Engineer: The target is the ribosome maturation factor RimP N-terminal domain-containing protein from Lachnospiraceae: MRHEIKKIAKITDELTTFFLEYNAKIVEIKLEETGENKIISVLAKQIDNVDEVIKEIKEHLSYERAIEMEEYYWELTGESECHDGLSLVGVMVDEASLDYSIEDSFVYVELIRKHEVQRKKK

The starting minibinder is: MKVKLTEEQAEKVKEKGPMDKDPELYKEDGTWYLVSDNHVNIKSKTNTQAILLKDGSRIAAEVVKE

Structure prediction before any mutation:
């Protein structure tokens, strides 16, 4: 059974929770599929303490994605109502970049999750 | 951070404007570059950076290493 839709939803849940905890007044989410890429874009506006937000994002999204680790962590946490923070997001995505402004109080996060094709048996 | 842009990406940046207030956009030796301290590449296997434009669209530009 595939959990891809729930994994994408979980990523958006964690980011939204994170930004709302930092009192973002506006959170915009865009989900795009281009070829084999899922592009998850979150733009948070009217944030207090953008510099702290950036620091947290850099720390927690720096983990390398590993498919075996992702599936293992999903089995441990995926149906849970618990919020596991940005570290779970980090292991679920291949690429992460930021575009932000302290002066304009916004943070834009773009995540790319590539579709992994199941290999046939040996 | 410094990225290089294709001709198409450079035209989008000039037309729509980056959300970042004071990026430096210039052309050198036939290649367009964009520089901003507000771009952070956390991780990427393709060495690309997302840049948000004022109309809400985005581009993904190649990061220039030294």
């Amino acid at each position: 059974m595939r959990h891809e839709i729930k994994k994408i939803a979980k990523i958006t849940d964690e980011l939204t929770t994170f930004f709302l905890e930092y009192n973002a007044k506006i959170v915009e989410i865009k989900l795009e599929e281009t070829g084999e890429n899922k592009i998850i874009s979150v733009l948070a506006k009217q944030i207090d303490n953008v510099d702290e937000v950036i620091k947290e994002i850099k720390e927690h999204l720096s983990y390398e994605r590993a498919i075996e680790m992702e599936e293992y962590y999903w089995e441990l946490t995926g149906e849970s109502e618990c919020h596991d923070g940005l570290s779970l997001v980090g292991v679920m995505v291949d690429e992460a970049s930021l575009d932000y402004s302290i002066e304009d109080s916004f943070v834009y996060v773009e995540l790319i999750r590539k579709h992994e094709v199941q290999r046939k048996k040996k | 951070m410094k990225v290089k842009l294709t001709e198409e990406q450079a035209e989008k940046v000039k037309e729509k404007g980056p959300m970042d207030k004071d990026p430096e956009l210039y052309k050198e030796d036939g290649t367009w570059y964009l520089v901003s301290d507000n771009h952070v590449n956390i991780k990427s296997k393709t060495n690309t950076q997302a840049i948000l434009l004022k109309d809400g669209s985005r581009i993904a530009a190649e990061v220039v290493k030294e």

Analyst: All structures and binding outcomes here come from prediction, not measurement.

Engineer: With the starting binder as the template, the first round is I42->Q + L52->D. What do those residues touch, and what happens?

Analyst: Binder I42 nestles among target I57, L61, S62, A96 and L98, while binder L52, on the next strand, meets target L43 and Y108. Predicted binding is far weaker, and no reliable pose emerges. Polar side chains probably suit these largely hydrophobic patches poorly, though either edit could be responsible.

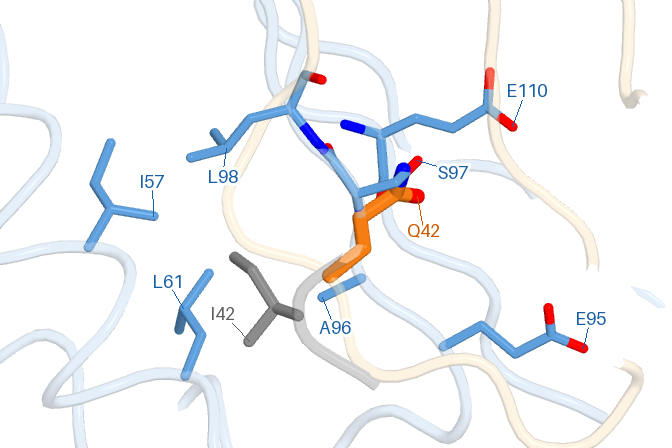
I42->Q overlaid on the template's pose, with the old side chain gray, the new one orange, and target residues, including I57, L61 and L98, blue. Here and below, any dashes link polar atoms that lie close in one sampled model; the discussion ignores those that don't recur across predictions.

Engineer: How about N38->F + V40->L?

Analyst: Binder N38 and V40 make backbone hydrogen bonds with target Y100 and L98, respectively, and the valine also touches target K58. The pair underperforms badly in silico. Without a trustworthy pose, the contacts cannot explain why.

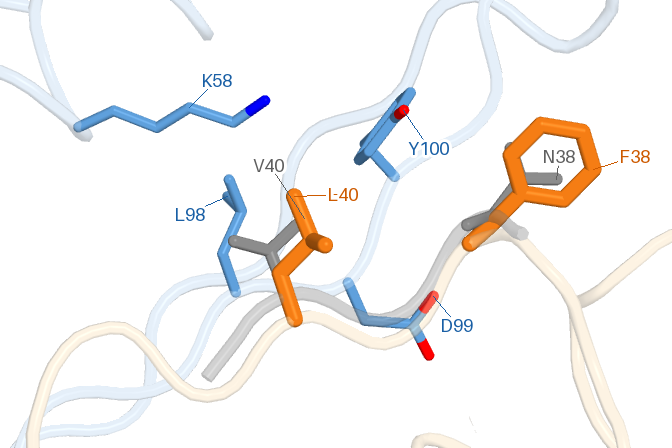
N38->F + V40->L beside target K58, L98, D99 and Y100.

Engineer: And V40->Y + A50->T + L52->M?

Analyst: Binder V40 lies against target K58 and L98, while the backbones of binder A50 and L52 bond to target S97 and D99. These edits are expected to hurt greatly. The binder's placement becomes uncertain, so crowding by the tyrosine is only a guess.

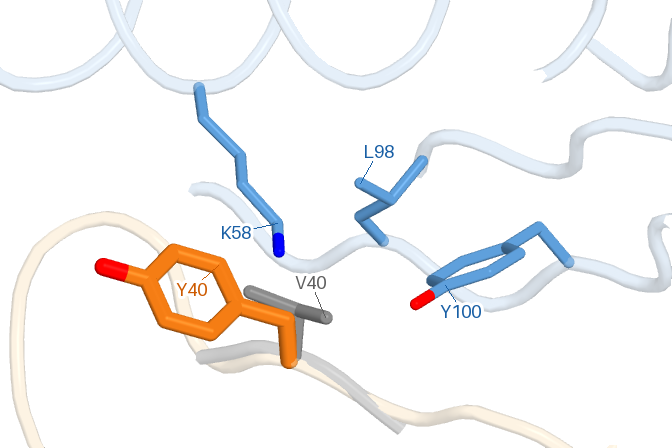
V40->Y near target K58, L98 and Y100.

Engineer: What does K45->N + T46->R + Q49->M do?

Analyst: In a binder loop, K45 grazes the target and T46 hydrogen-bonds to target E95. Binder Q49 bonds to the backbone of target L98. Predicted binding is weaker. Arginine and methionine keep contact but lose those bonds, and binder S44 lets go of target E95. Simple packing seems a poor substitute for these polar links.

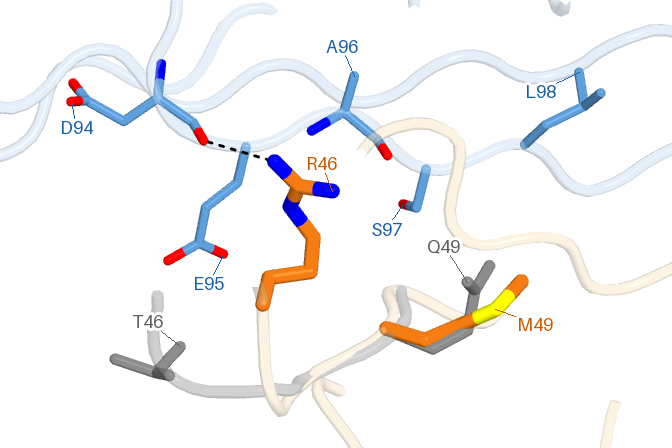
T46->R + Q49->M near target E95, S97 and L98, with the old binder overlaid on the new pose.

Engineer: Next is V40->S + I42->F + A50->G.

Analyst: Binder V40 and I42 pack where a target helix meets a strand, and binder A50 touches target E110. Predicted binding is about the same, so the template stays. Serine and glycine keep their backbone bonds but lose packing. Phenylalanine loses the backbone bond to target A96 yet reaches target K58, perhaps compensating for the missing valine.

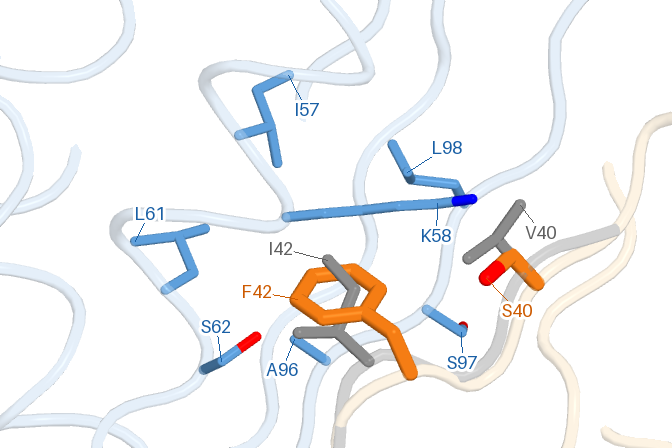
I42->F + V40->S with target I57, K58, L61, A96 and L98.

Engineer: What about K43->S + S44->N?

Analyst: Binder K43 hydrogen-bonds to the backbone of target Y63, G90 and V93, and binder S44 bonds to target E95. The variant underperforms in silico. Neither replacement keeps those bonds. Serine is probably too short to reach the carbonyl oxygens that receive lysine's charged tip.

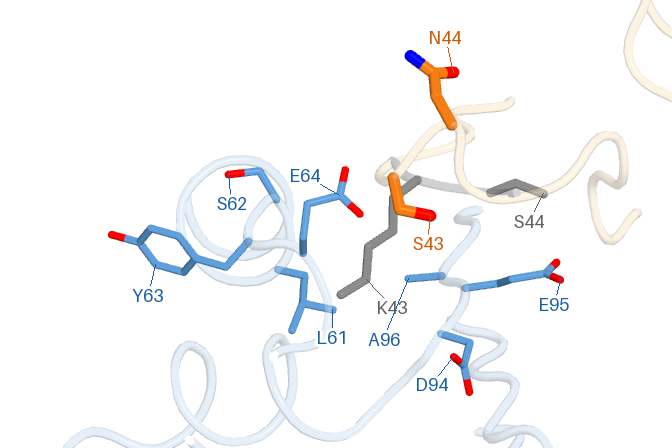
K43->S + S44->N near target Y63, D94, E95 and A96.

Engineer: How does H39->S + N41->K + Q49->N fare?

Analyst: Binder H39 rests on target D99, binder N41 skims target A96 and S97, and binder Q49 bonds to target L98. Predicted binding is much weaker. No dependable complex forms in the model, leaving the cause unresolved.

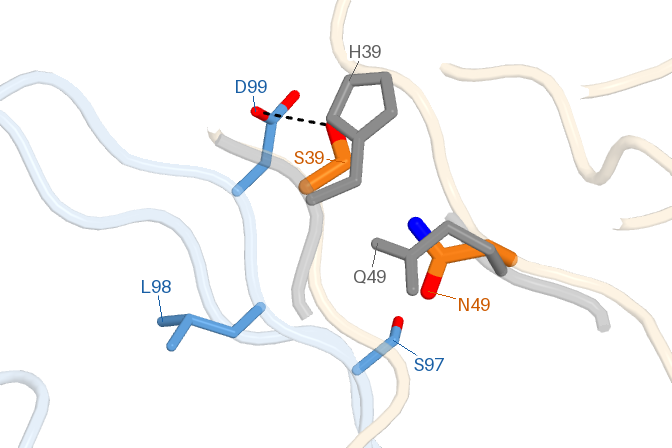
H39->S + Q49->N alongside target S97, L98 and D99.

Engineer: And K21->S + Q49->T?

Analyst: Binder K21 forms a salt bridge from its loop to target D104, and binder Q49 reaches the target backbone. This pair is expected to hurt. Serine has no lasting contact and threonine only brushes target S97, suggesting both are too short to replace those links.

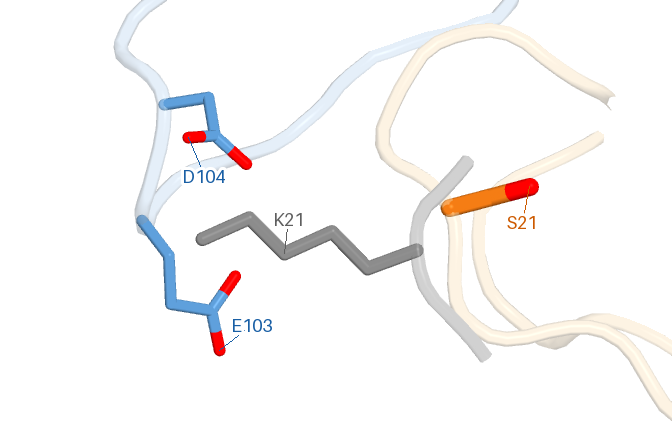
K21->S beside target E103 and D104.

Engineer: What comes of M19->H + K21->D + T46->S?

Analyst: The old residues contact target F106, D104 and E95, respectively. Predicted binding is weaker. Histidine and aspartate gain hydrogen bonds around target S101 to D104, but the salt bridge disappears, the aspartate sits near target E103, and serine loses the bond to target E95. Those losses and the like charges may outweigh the gains.

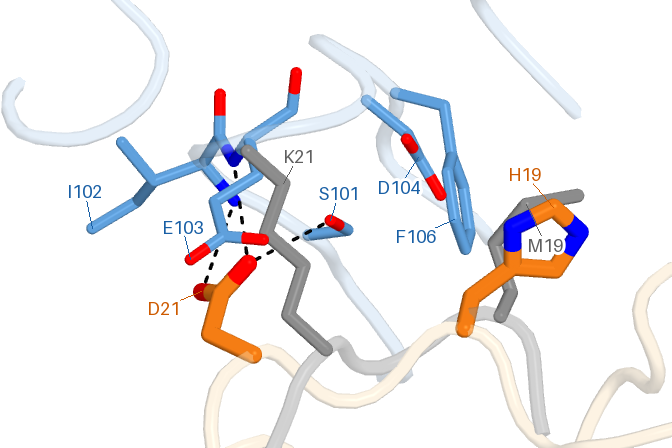
K21->D + M19->H near target S101, E103, D104 and F106, with the old binder overlaid on the new pose.

Engineer: Next is H39->F + A60->R.

Analyst: Binder H39 lies on target D99, while A60, on another binder strand, has no consistent partner. The variant outperforms in silico and becomes the template. Phenylalanine keeps the histidine's contact, and arginine forms salt bridges with target E95 and E110 while resting against target I112. Pairing with these acids is the likelier source of the gain, although the edits are not separated.

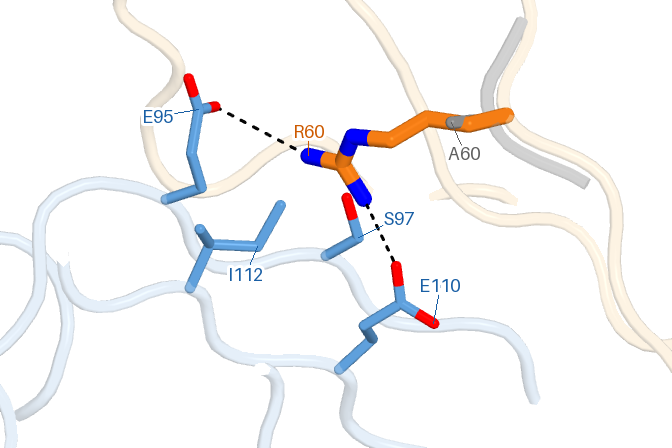
A60->R with target E95, S97, E110 and I112.

Engineer: On that template, what does M19->F + N41->Y + Q49->M do?

Analyst: Binder M19 touches target F106, binder N41 makes only glancing contact, and binder Q49 bonds to target L98. Predicted binding is far weaker. Phenylalanine retains its partner, tyrosine finds none, and methionine settles on target S97 without glutamine's bond. Binder N38 also loses its backbone bond to target Y100, so the strand pairing may be loosening.

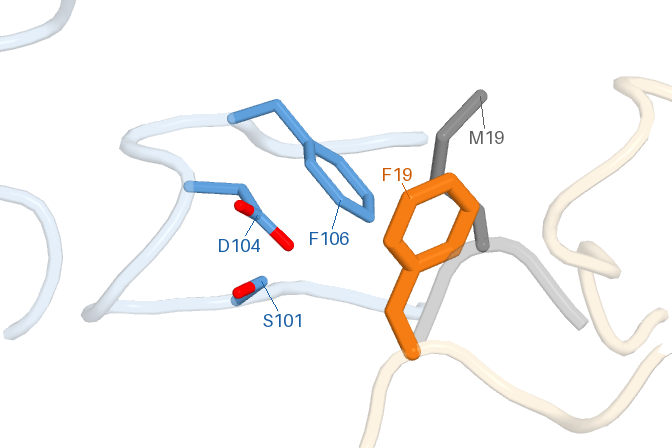
M19->F near target S101, D104 and F106.

Engineer: How about D37->E + F39->E + I51->A?

Analyst: Binder F39 packs against target D99, while binder D37 and I51 merely graze target Y100 and D99. The combination is expected to hurt severely. Its pose is unreliable, though repulsion between the new binder E39 and target D99 is plausible.

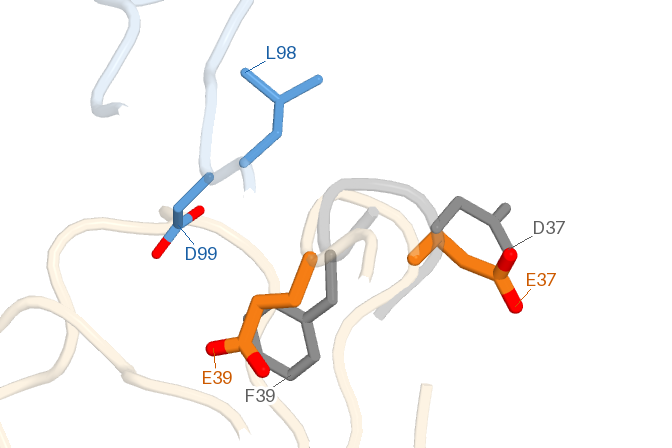
F39->E + D37->E with target L98 and D99.

Engineer: And T46->S + T48->K + R60->K?

Analyst: Binder T46 bonds to target E95, binder T48 brushes target S97, and binder R60 spans target E95 and E110. This round underperforms in silico. Serine retains a hydrogen bond, binder K48 finds no stable partner, and binder K60 pairs only with target E110. Arginine's broad charged group probably serves both acids better than lysine's tip.

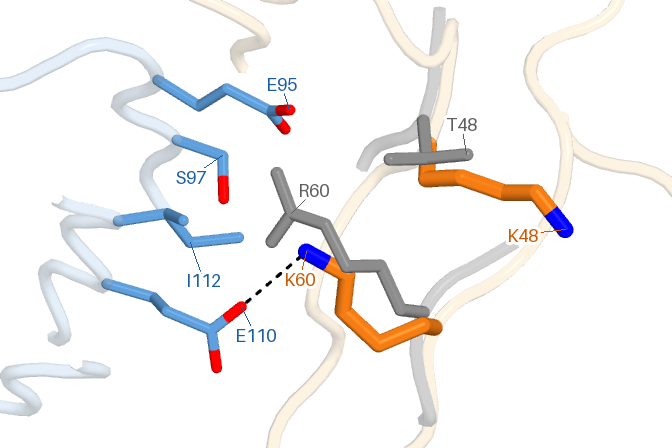
R60->K + T48->K near target E95, S97, E110 and I112.

Engineer: What about D20->N + V40->A + R58->H?

Analyst: Binder D20 sits near the like-charged target D99, binder V40 touches target K58, L98 and Y100, and binder R58 forms a salt bridge with target E110. Predicted binding is stronger, and these edits join the template. Asparagine bonds to target D99 and the backbone of target Y100, and touches target F106. Alanine stays paired with target L98, and histidine hydrogen-bonds to target E110. Trading repulsion for hydrogen bonds is a likely contributor, but no edit is isolated.

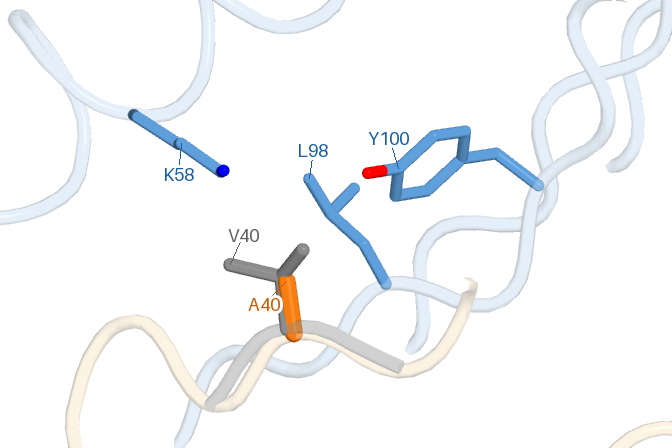
V40->A beside target K58, L98 and Y100.

Engineer: From there, how does K43->S + K45->H + R60->V fare?

Analyst: Binder K43 reaches the target's backbone carbonyls, binder K45 pairs with target D94, and binder R60 with target E95 and E110. Predicted binding is much weaker. Serine keeps only the backbone bond to target A96, and those salt bridges vanish. Removing so much positive charge opposite an acidic surface probably explains the drop.

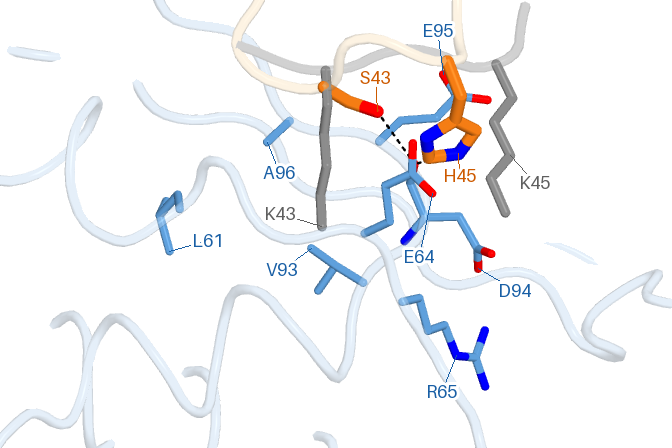
K43->S + K45->H near target V93, D94, E95 and A96.

Engineer: Next is I42->Y + K43->E + T46->N.

Analyst: Binder I42 fills the hydrophobic patch, binder K43 bonds to the carbonyls beside it, and binder T46 bonds to target E95. The variant underperforms by a wide margin in silico. Tyrosine loses target I57 and L98, glutamate has no lasting contact, and asparagine touches target E95 without bonding. Glutamate cannot donate lysine's hydrogen bonds and may be repelled by nearby acids.

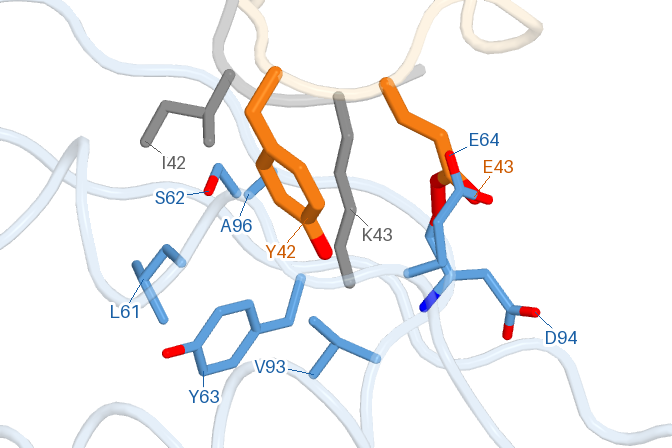
I42->Y + K43->E with target L61, S62, Y63, V93 and A96.

Engineer: And F39->I + S57->G?

Analyst: Binder F39 rests on target D99, and binder S57 skims target K30. Predicted binding is essentially unchanged, so the template stays. Both contacts persist, suggesting binder position 39 does not need an aromatic ring.

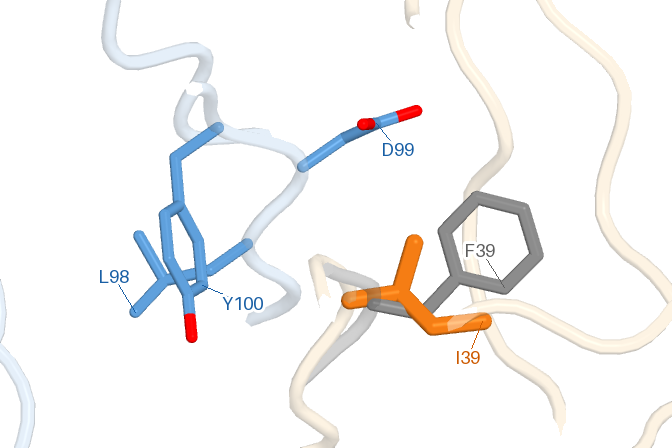
F39->I beside target L98, D99 and Y100.

Engineer: What does M19->G + N38->Q + Q49->I do?

Analyst: The old residues engage target F106, Y100 and L98, respectively. These edits are expected to hurt substantially. The new glutamine adds bonds to target I102 and E103, but glycine gives up most contact with target F106, and isoleucine loses the bond to target L98. The losses apparently dominate.

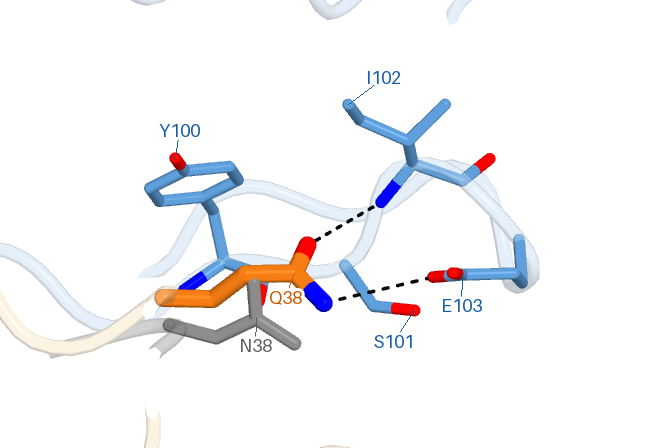
N38->Q near target Y100, S101, I102 and E103.

Engineer: How about F39->Y + K43->R?

Analyst: Binder F39 touches target D99, while binder K43 lies along target V93, E95 and A96 as it reaches the carbonyls. Predicted binding is weaker. Tyrosine keeps its contact, and arginine keeps the hydrogen bonds and adds one to target L61. However, its packing shifts to target E64, and binder I42 loses target I57. A poorer fit is possible, but the contacts give no clear explanation.

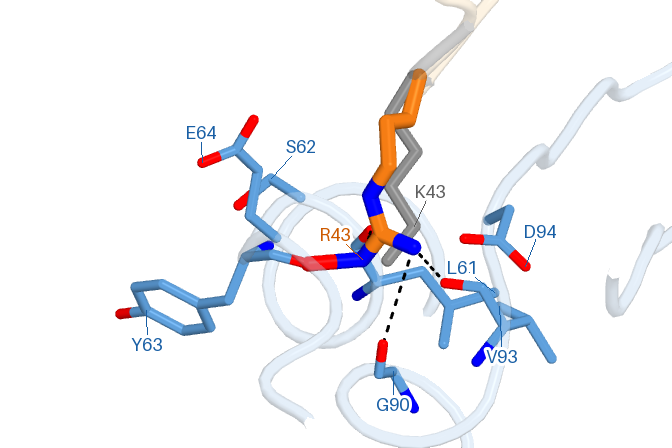
K43->R with target L61, Y63, E64, G90 and V93.

Engineer: Which design is best overall?

Analyst: The template carrying D20->N + H39->F + V40->A + R58->H + A60->R has far stronger predicted binding than the start, with a confidently modelled interface: MKVKLTEEQAEKVKEKGPMNKDPELYKEDGTWYLVSDNFANIKSKTNTQAILLKDGSHIRAEVVKE

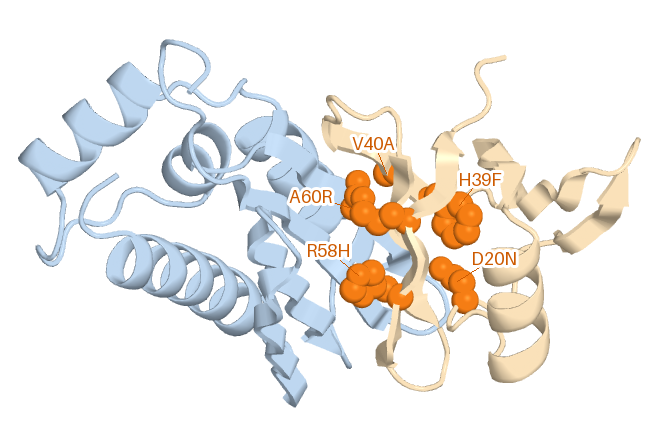
The whole final complex, with the target pale blue, the binder pale orange, and side chains that differ from the start as orange spheres.

Engineer: What does this target want from a binder?

Analyst: The predictions favor a binder that pairs its backbone with target A96, L98 and Y100. Because the edits come in groups, individual side-chain preferences are inferences. Along that binder stretch, they point to phenylalanine or isoleucine at 39, a small residue at 40, a hydrophobic one at 42, and lysine at 43 to reach the target's carbonyls.

The surrounding target surface is acidic, and the predictions favor positive charges and hydrogen-bond donors opposite it: binder R60 between target E95 and E110, binder K21 at target D104, binder N20 at target D99, and binder S44 and T46 at target E95. They also favor keeping binder M19 and L52 against the target's aromatic residues, and binder Q49, since every variant replacing it underperforms in silico.

The binder changes to avoid, by these predictions, are acids facing target acids, extra bulk at 40, polar groups at 42 or 52, and replacements that give up the hydrogen bonds from 43 and 49 to the target's backbone.